Biochemist: The most distinctive feature of this site is a glutamate exposed on a loop, with an aspartate close behind it. The target, a ubiquitin family protein from Parabasalia, also shows arginines and two phenylalanines nearby. The binder is an antibody Fv, numbered sequentially along each chain.
Target sequence: MDNLDNQNTQVKEDGQEDGAGTINITITDPQGDEVLFKIKRTAKMRRLFSAYCKRMSVDPDSMRFFHQGERINDDDTPDSLVLKDGAKIDAFVRQVAGAF
Starting heavy-chain and light-chain sequences: VH: QVQLKQSDAELVKPGASVKISCKASGYTFTNYAIHWVKQKPEQGLDWIGYIRIVNGSAKYNEKFKDKVTLTADKSSSTASMHLNSLTSEDSAVYFCKRWYNNPYYWGQGTTLTVSS VL: DILMTQSHKFMSTSVGDRVSITCKASQDVSTQLAWYQQKPGRSPKVLIYSATNRHTGVPDRFTGSGSGTDFTLTISNVQSEDLTDYFCQQSWGWPETFGVGTKLELK

Folding the sequences together gives this model.
Amino acid sequence: MDNLDNQNTQVKEDGQEDGAGTINITITDPQGDEVLFKIKRTAKMRRLFSAYCKRMSVDPDSMRFFHQGERINDDDTPDSLVLKDGAKIDAFVRQVAGAF
Amino acid sequence: QVQLKQSDAELVKPGASVKISCKASGYTFTNYAIHWVKQKPEQGLDWIGYIRIVNGSAKYNEKFKDKVTLTADKSSSTASMHLNSLTSEDSAVYFCKRWYNNPYYWGQGTTLTVSS
Amino acid sequence: DILMTQSHKFMSTSVGDRVSITCKASQDVSTQLAWYQQKPGRSPKVLIYSATNRHTGVPDRFTGSGSGTDFTLTISNVQSEDLTDYFCQQSWGWPETFGVGTKLELK
């Protein structure tokens, strides 16, 4: 049992480390579809956004991400944004004029 | 409840440097970025940049990156904007503002006059 | 930089009229658009955020519409206190940018 948890790719180390550096984040699109991620609080947000875009099969250049209405920088981290566990991020896609 | 109180108006000579401060109250200072905006008389507004209080990282409008340095002092709940090598083009009202989900909270503005 | 164009620097109206102030973005900004009111010597006041959402305490005669590149602030039943400056701001791109403003004047 314990060895299976230790093989998890999460950054949390077993033992005396509590309050590890991971956080749950929900990304929500305008249709209300949600995707849950767990990442390190020190990880760059670009990693999260890349994972989201790959999972959703969308062009990362067409997507922008916002927390409480403020645009997130790719170099931000959950720590720099002061995110709490369960934080919600809104994903928006650029509208394509002229249906190209 | 949330308040951003800016420092008093400044009258300075060309070539000098100045610090404009923005003291926050009514919320946890480290939780939100502070943005800065320039409003020149008879002209529109320019976004200067923001600072993330928790780690001091800043993003600048390229237009201001050689003019402005943004800092924050967590112990005094004060964000500051430092302007160097002042010219008459820097005369303006400067605002700090804080983003929060529904409302923006704006400071009252600080008038900077650069006069030879 | 995303250019925000307000085509009318001045607009004349009468109390009780309906007026529409426009803002056009040089590229798609989705719904990341705010409208501000500013009276002389005062800091800007948010009227509309996210293109269509009225900020708390703003009278319902103020309505925001549009998305993408074309946005409109509509003031129905104009009041005398509404005869002041209005400008838009996009927060889709960095740098954030503002329209130069539209001054609403008495006809």
How does the starting design meet that glutamate?

Structural biologist: The glutamate is the target's Glu70. Heavy-chain Arg52 forms a salt bridge with it and with target Asp76, while heavy-chain His35 hydrogen-bonds to it and heavy-chain Trp99 packs against it. The light chain covers the other side, with Trp92 over target Arg64, Phe66, Phe92 and Arg94, and Trp94 over Arg71, Ile72 and Asn73. Everything here, structures and effects on binding alike, is computed from a structure prediction model's scoring of the interface, not measured.

Biochemist: Start in CDR-H3, with serine in place of heavy-chain Asn101. How does that variant compare?

Structural biologist: It scores far below the starting design, which stays the current lead. Asn101 packs on target Gln68. With Ser101 the model settles on no reliable pose, so there are no new contacts to compare. Serine is shorter and may reach Gln68 less well, but that alone hardly explains so large a drop.

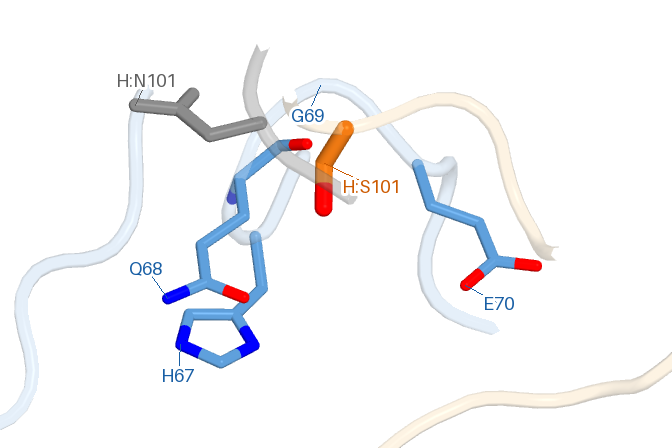
Serine in place of heavy-chain Asn101, laid onto the earlier pose, near target His67, Gln68, Gly69 and Glu70; old side chain gray, new one orange, target residues blue. Throughout, dashed lines are the polar contacts of just the one model drawn; the discussion ignores those that don't recur across predictions.

Biochemist: Next, three heavy-chain swaps at once: lysine in place of Asn31 in CDR-H1, and in CDR-H2 phenylalanine in place of Tyr50 and isoleucine in place of Arg52.

Structural biologist: This variant scores far below the current lead, and again no trustworthy pose emerges. Before the swaps, Asn31 packs on target Val82, Tyr50 just reaches Asn73 and Asp76, and Arg52 holds its salt bridges. Isoleucine has no charge to offer Glu70 and Asp76, a likely contributor, though the three swaps can't be separated here.

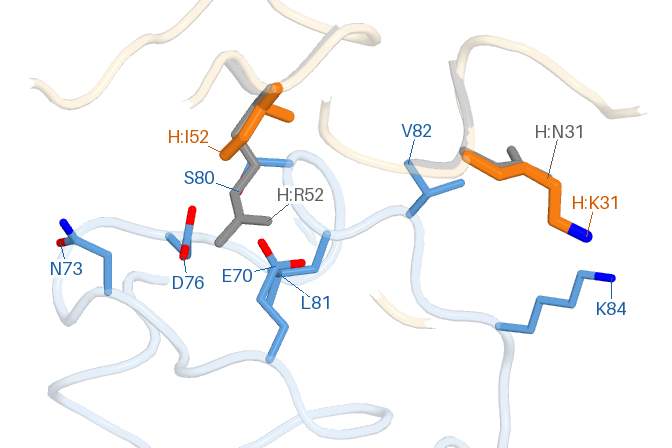
Isoleucine in place of heavy-chain Arg52 and lysine in place of Asn31, laid onto the earlier pose, near target Glu70, Asn73, Asp76, Ser80, Leu81, Val82 and Lys84.

Biochemist: Over to CDR-L3: isoleucine in place of light-chain Trp94?

Structural biologist: Far below the current lead, which is unchanged. Trp94 spreads over target Arg71, Ile72 and Asn73; the variant yields no dependable pose. Isoleucine is greasy but much smaller and not aromatic, so it probably covers that patch poorly.

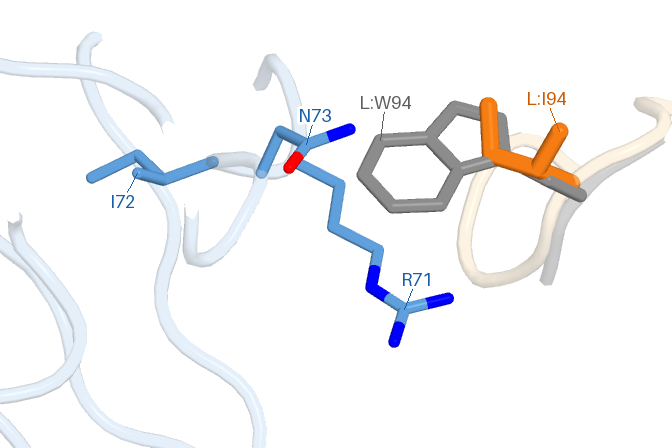
Isoleucine in place of light-chain Trp94, laid onto the earlier pose, near target Arg71, Ile72 and Asn73.

Biochemist: Back to CDR-H3, with valine in place of heavy-chain Pro103.

Structural biologist: This one scores above the current lead and replaces it, so Val103 is carried forward. Neither side chain steadily touches the target. Nearby, the backbone of Asn102 gains a hydrogen bond with the backbone of target Gln68, while Asn101 stops packing on that residue. Valine lacks proline's rigid ring, so the loop may simply settle differently.

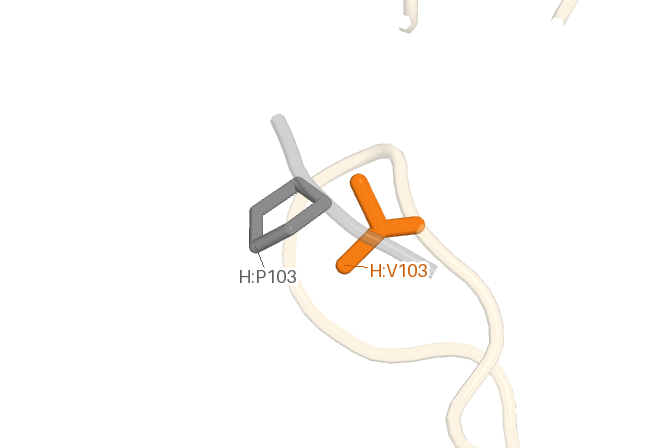
Valine in place of heavy-chain Pro103, with no target residue close enough to be drawn.

Biochemist: Now serine in place of heavy-chain Arg52, on its own.

Structural biologist: It scores far below the current lead, so Arg52 stays. The arginine bridges target Glu70 and Asp76 and packs on Asp76, Ser80 and Leu81. No confident placement is found for the serine variant. Serine is short and uncharged, so losing the match to two acids is the likely problem.

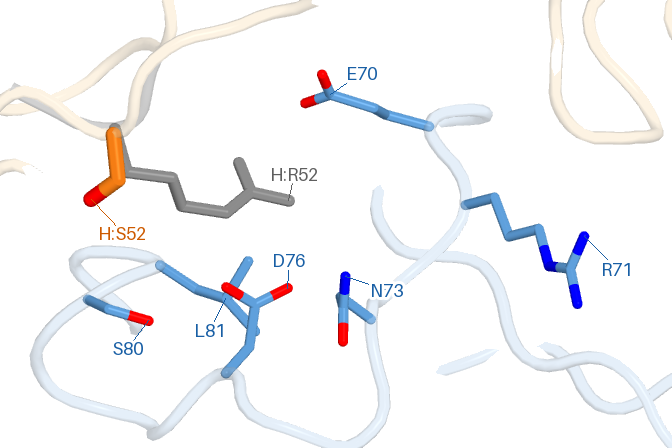
Serine in place of heavy-chain Arg52, laid onto the earlier pose, near target Glu70, Arg71, Asn73, Asp76, Ser80 and Leu81.

Biochemist: What about leucine in place of heavy-chain Trp99, in CDR-H3?

Structural biologist: That variant scores far above the current lead and takes over, carrying Leu99 with it. The tryptophan side chain's hydrogen bond to the backbone of Gln68 goes, but leucine still packs on target Gly69 and Glu70. Across the interface, light-chain Asp28 now packs on Arg94 and bonds to the backbone of Gln95, and the backbone of light-chain Trp92 adds a hydrogen bond to Arg71. The smaller leucine may let the light chain sit better.

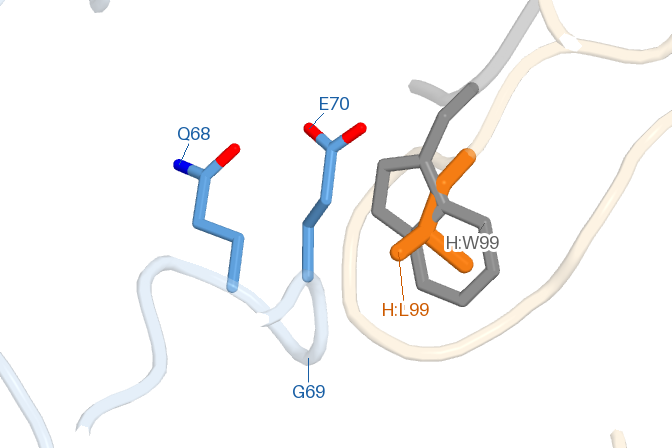
Leucine in place of heavy-chain Trp99, near target Gln68, Gly69 and Glu70.

Biochemist: Lysine in place of heavy-chain Asn31, this time alone?

Structural biologist: It scores level with the current lead, which is kept. Asn31 only grazes target Leu81 and Val82. Lysine packs on Val82 but lies close to Lys84, so a modest gain in contact may be offset by like charges.

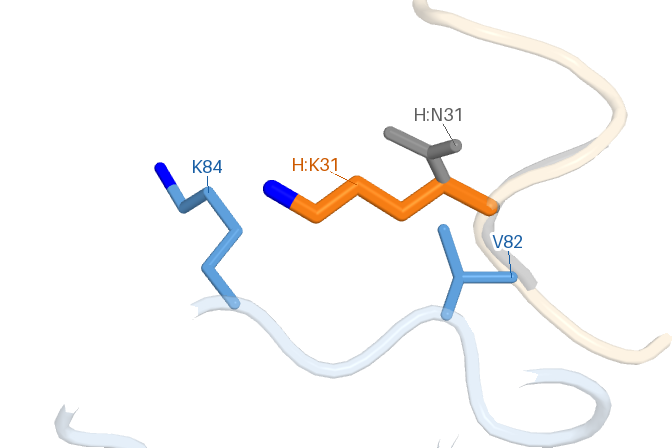
Lysine in place of heavy-chain Asn31, near target Val82 and Lys84.

Biochemist: Then valine in place of light-chain Gly93, between the two CDR-L3 tryptophans.

Structural biologist: Below the current lead, so Gly93 remains. Glycine and valine alike make only slight contact with target Arg64 and Arg71, so the contacts don't account for the drop. Valine's added bulk may strain the loop, but that is a guess.

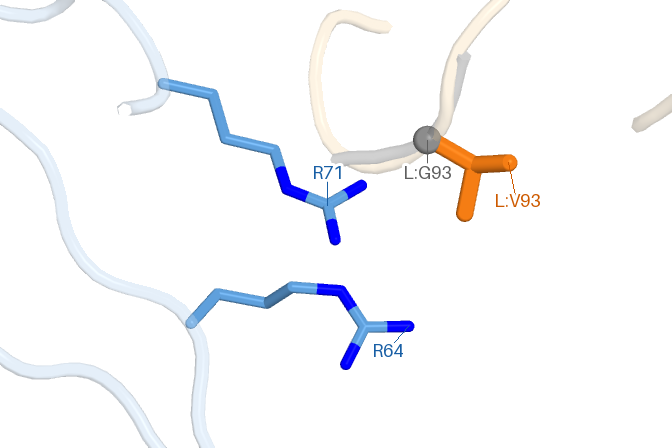
Valine in place of light-chain Gly93, near target Arg64 and Arg71.

Biochemist: Three together: proline in place of heavy-chain Ile53 in CDR-H2, tyrosine in place of heavy-chain Asn102 in CDR-H3, and valine in place of light-chain Ser30 in CDR-L1.

Structural biologist: The triple variant scores above the current lead and becomes the new one, with all three swaps carried forward. Position 53 has no steady target contact before or after. Tyr102 keeps the backbone bond with Gln68, packs on Gln68 and Gly69, and hydrogen-bonds to Asp90. Val30 packs on target Phe92 and Arg94, where Ser30 merely brushed Phe92 and Val93. The backbone of light-chain Asp28 also gains a bond to Arg94. A nonpolar valine suits Phe92, but the gain belongs to the set.

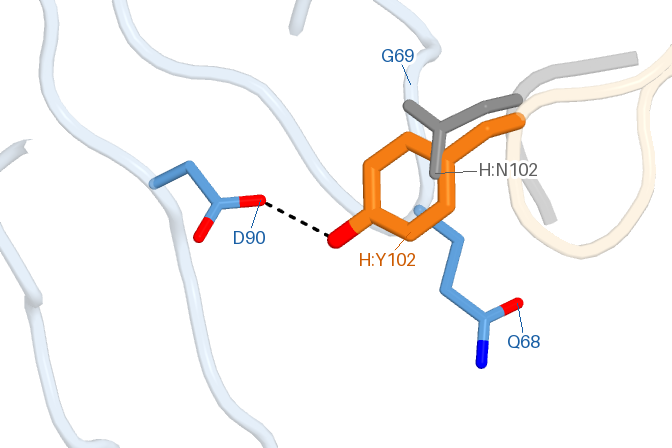
Tyrosine in place of heavy-chain Asn102, near target Gln68, Gly69 and Asp90.

Biochemist: Methionine in place of heavy-chain Arg52 keeps some length without the charge. What happens?

Structural biologist: It scores below the current lead, and Arg52 is retained. The salt bridges with Glu70 and Asp76 vanish, leaving slight contact with Ser80 and Leu81. Heavy-chain Tyr50 and Lys59 each gain a hydrogen bond to target Asn73, and Tyr100 packs on Gln68, but light-chain Trp94 loses Ile72. The new contacts apparently don't make up for the missing charge.

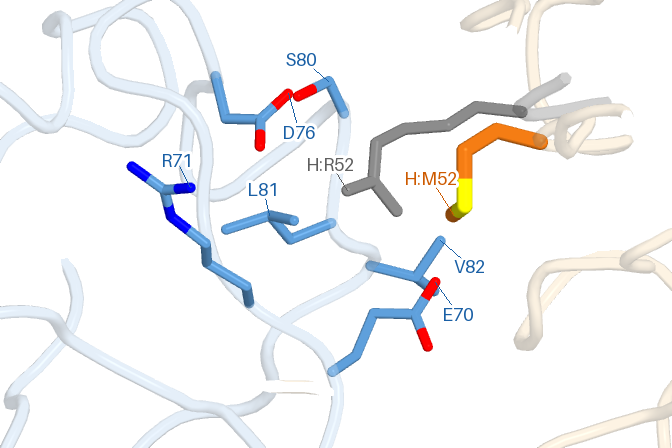
Methionine in place of heavy-chain Arg52, near target Glu70, Arg71, Asp76, Ser80, Leu81 and Val82.

Biochemist: Asparagine in place of heavy-chain Tyr102, which restores the original residue there?

Structural biologist: About equal to the current lead, which stands. Asparagine gives up the packing on Gln68 and Gly69 and the bond to Asp90, but keeps the backbone bond with Gln68 and adds one to the backbone of Gly69. Its polar side chain may partly compensate. Tyr102 therefore doesn't look essential to the triple variant's gain.

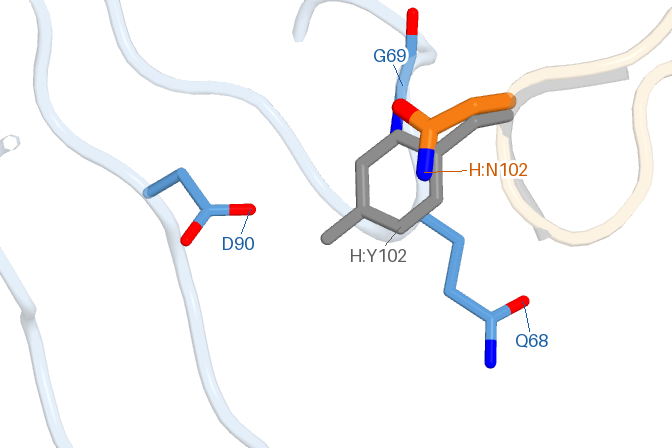
Asparagine in place of heavy-chain Tyr102, near target Gln68, Gly69 and Asp90.

Biochemist: Another trio: glutamate in place of heavy-chain Val54 in CDR-H2, and on the light chain serine in place of Val30 and serine in place of Trp94.

Structural biologist: Far below the current lead; none is kept. Glu54 holds on to Val82 but loses Ser80, and Arg52 loses its salt bridge with Glu70. Ser30 trades packing on Phe92 and Arg94 for a bond to the backbone of Val93, and Ser94 scarcely reaches Arg71. Heavy-chain Tyr102 picks up Phe92, while light-chain Asp28 loses its backbone bond to Arg94. Replacing tryptophan with tiny serine probably hurts, but the shares are unknown.

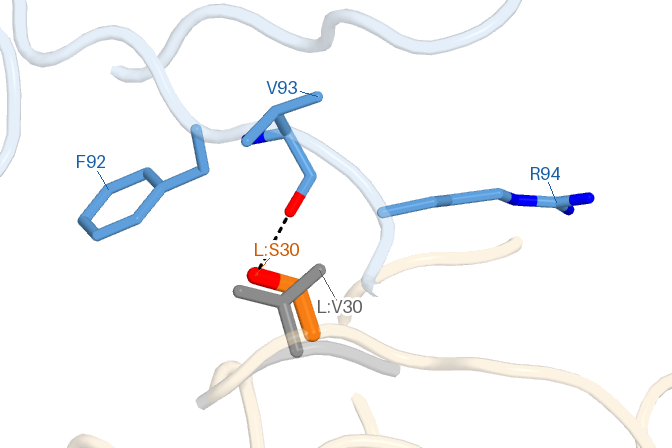
Serine in place of light-chain Val30, near target Phe92, Val93 and Arg94.

Biochemist: Glycine in place of heavy-chain Tyr102, with asparagine in place of light-chain Thr31 and phenylalanine in place of light-chain Trp92?

Structural biologist: This variant scores below the current lead, so all three are dropped. Gly102 retains only the backbone bond with Gln68. Asn31 touches Phe92 as lightly as Thr31 did. Phe92 of the light chain still packs on target Arg64, Phe66, Phe92 and Arg94, but its backbone bond to Arg71 is gone. Light-chain Gln27 and Asp28 also lose bonds to Arg94, though Asp28 packs on Gln95. Less side-chain coverage may matter; no single swap can be blamed.

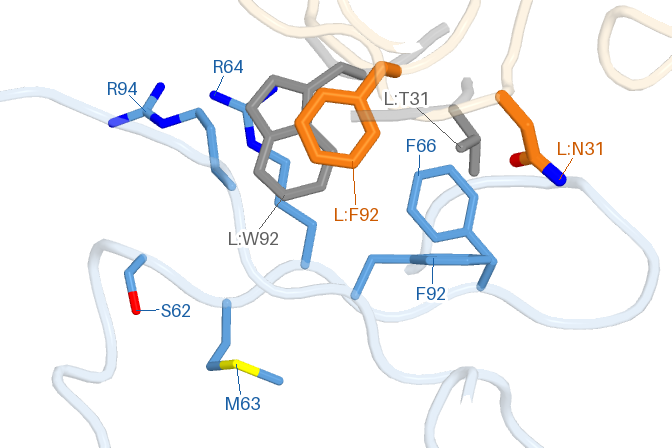
Phenylalanine in place of light-chain Trp92 and asparagine in place of light-chain Thr31, near target Ser62, Met63, Arg64, Phe66, Phe92 and Arg94.

Biochemist: Asparagine in place of heavy-chain Lys59, at the edge of CDR-H2?

Structural biologist: No real change in score, and the current lead stays. Either residue makes only passing contact with target Asn73, so there is probably little to lose.

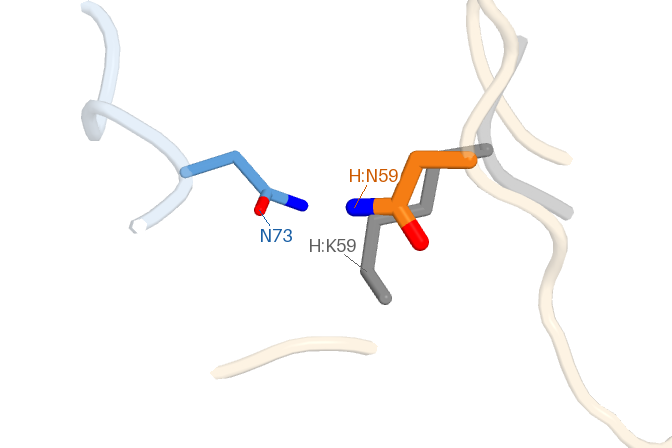
Asparagine in place of heavy-chain Lys59, near target Asn73.

Biochemist: Heavy-chain Asn31 again, now with isoleucine in its place.

Structural biologist: It scores on a par with the current lead, which is kept. Like asparagine, isoleucine only skims Leu81 and Val82; its greasier surface seems to find little extra to cover.

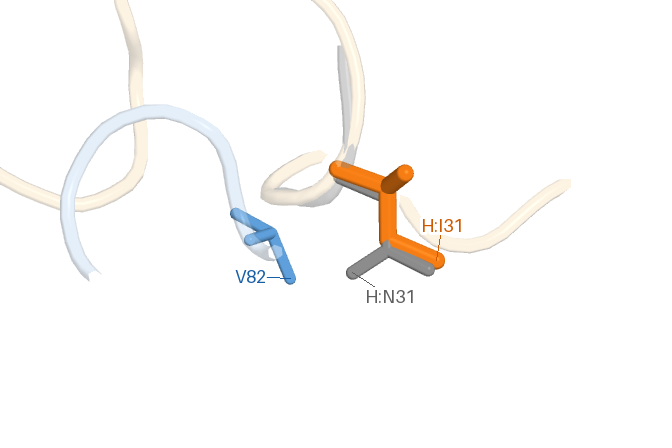
Isoleucine in place of heavy-chain Asn31, near target Val82.

Biochemist: And aspartate in place of that same Asn31?

Structural biologist: Indistinguishable from the current lead, so nothing changes. The light touch on Leu81 and Val82 persists, and a negative charge appears to matter little at this edge.

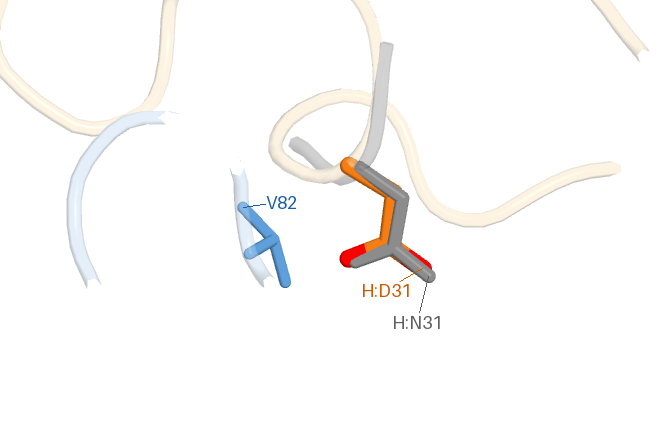
Aspartate in place of heavy-chain Asn31, near target Val82.

Biochemist: Alanine in place of Asn31, then?

Structural biologist: Also level, and Asn31 stays in the current lead. Alanine packs on Val82, yet the score doesn't move, which suggests the contact is worth little.

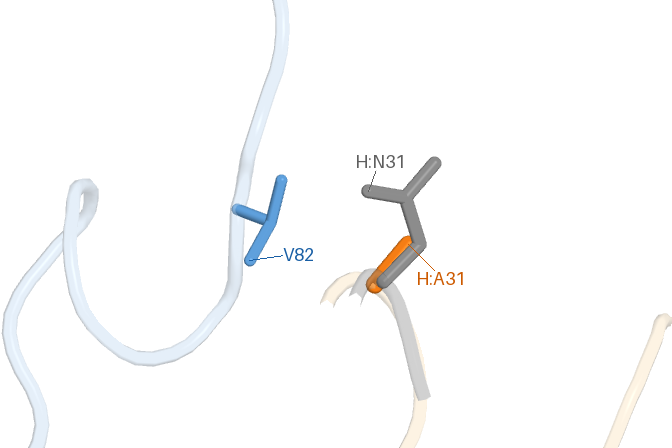
Alanine in place of heavy-chain Asn31, near target Val82.

Biochemist: One more set: arginine in place of heavy-chain Tyr32, glutamate in place of light-chain Asp28, and glutamate in place of light-chain Gln32.

Structural biologist: It scores below the current lead, and none is adopted. Arg32 gains a hydrogen bond to Gln68, which Tyr32 only grazed. Glu28 reproduces Asp28's contacts with Arg94 and Gln95. Glu32 still packs on Phe66 but loses Phe92, perhaps because a charged group suits an aromatic surface less well. The combination leaves the cause open.

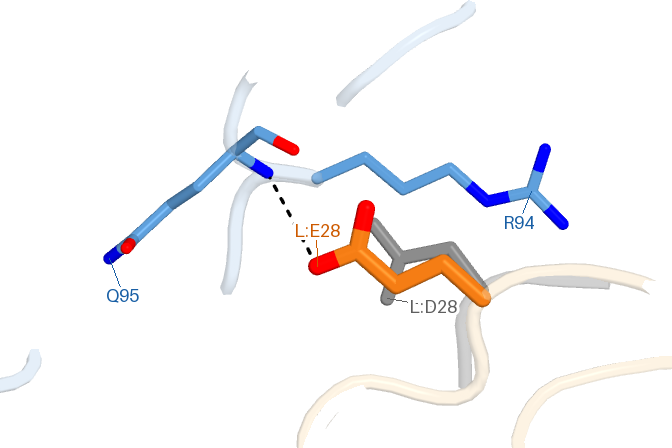
Glutamate in place of light-chain Asp28, near target Arg94 and Gln95.

Biochemist: So which design finishes on top?

Structural biologist: The one carrying heavy-chain Pro53, Leu99, Tyr102 and Val103 with light-chain Val30. It scores far above the start, with a confidently predicted interface.
Final heavy-chain and light-chain sequences: VH: QVQLKQSDAELVKPGASVKISCKASGYTFTNYAIHWVKQKPEQGLDWIGYIRPVNGSAKYNEKFKDKVTLTADKSSSTASMHLNSLTSEDSAVYFCKRLYNYVYYWGQGTTLTVSS VL: DILMTQSHKFMSTSVGDRVSITCKASQDVVTQLAWYQQKPGRSPKVLIYSATNRHTGVPDRFTGSGSGTDFTLTISNVQSEDLTDYFCQQSWGWPETFGVGTKLELK

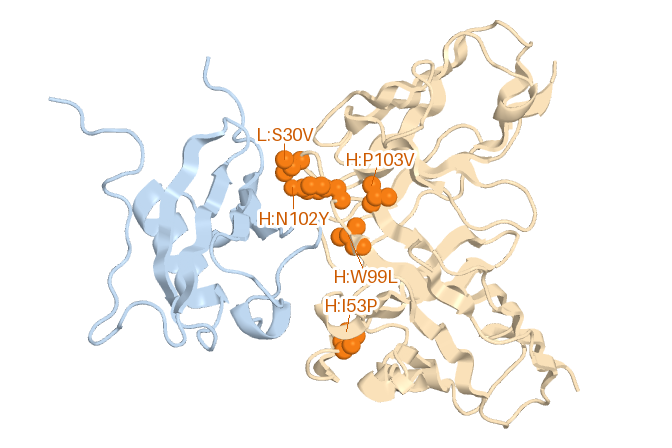
The whole final complex, target pale blue and binder pale orange, with side chains that differ from the start as orange spheres.

Biochemist: What, then, does this target want from a binder?

Structural biologist: Above all, the predictions favor a long, positively charged side chain at heavy-chain 52, facing Glu70 and Asp76; every variant without Arg52 scores lower. At heavy-chain 99 they favor leucine over tryptophan, a compact nonpolar contact for Gly69 and Glu70. At light-chain 94 they favor a broad aromatic over Arg71, Ile72 and Asn73, since isoleucine alone does badly and serine appears in a poor trio.

Other preferences are softer. Valine is favored over proline at heavy-chain 103, and glycine over valine at light-chain 93, though contacts explain neither. Serine at heavy-chain 101 is best avoided, on evidence from the original loop only. Tryptophan at light-chain 92, a nonpolar residue at light-chain 30 and heavy-chain 54, and neutral glutamine at light-chain 32 all look sensible, but their replacements were only seen in combinations. An acid at light-chain 28 suits Arg94.

Heavy-chain 31 and 59 tolerate the changes tried, and position 102 accepts tyrosine or asparagine. The predictions give little reason to spend effort there, and good reason to protect the charge pairing and the aromatic cover.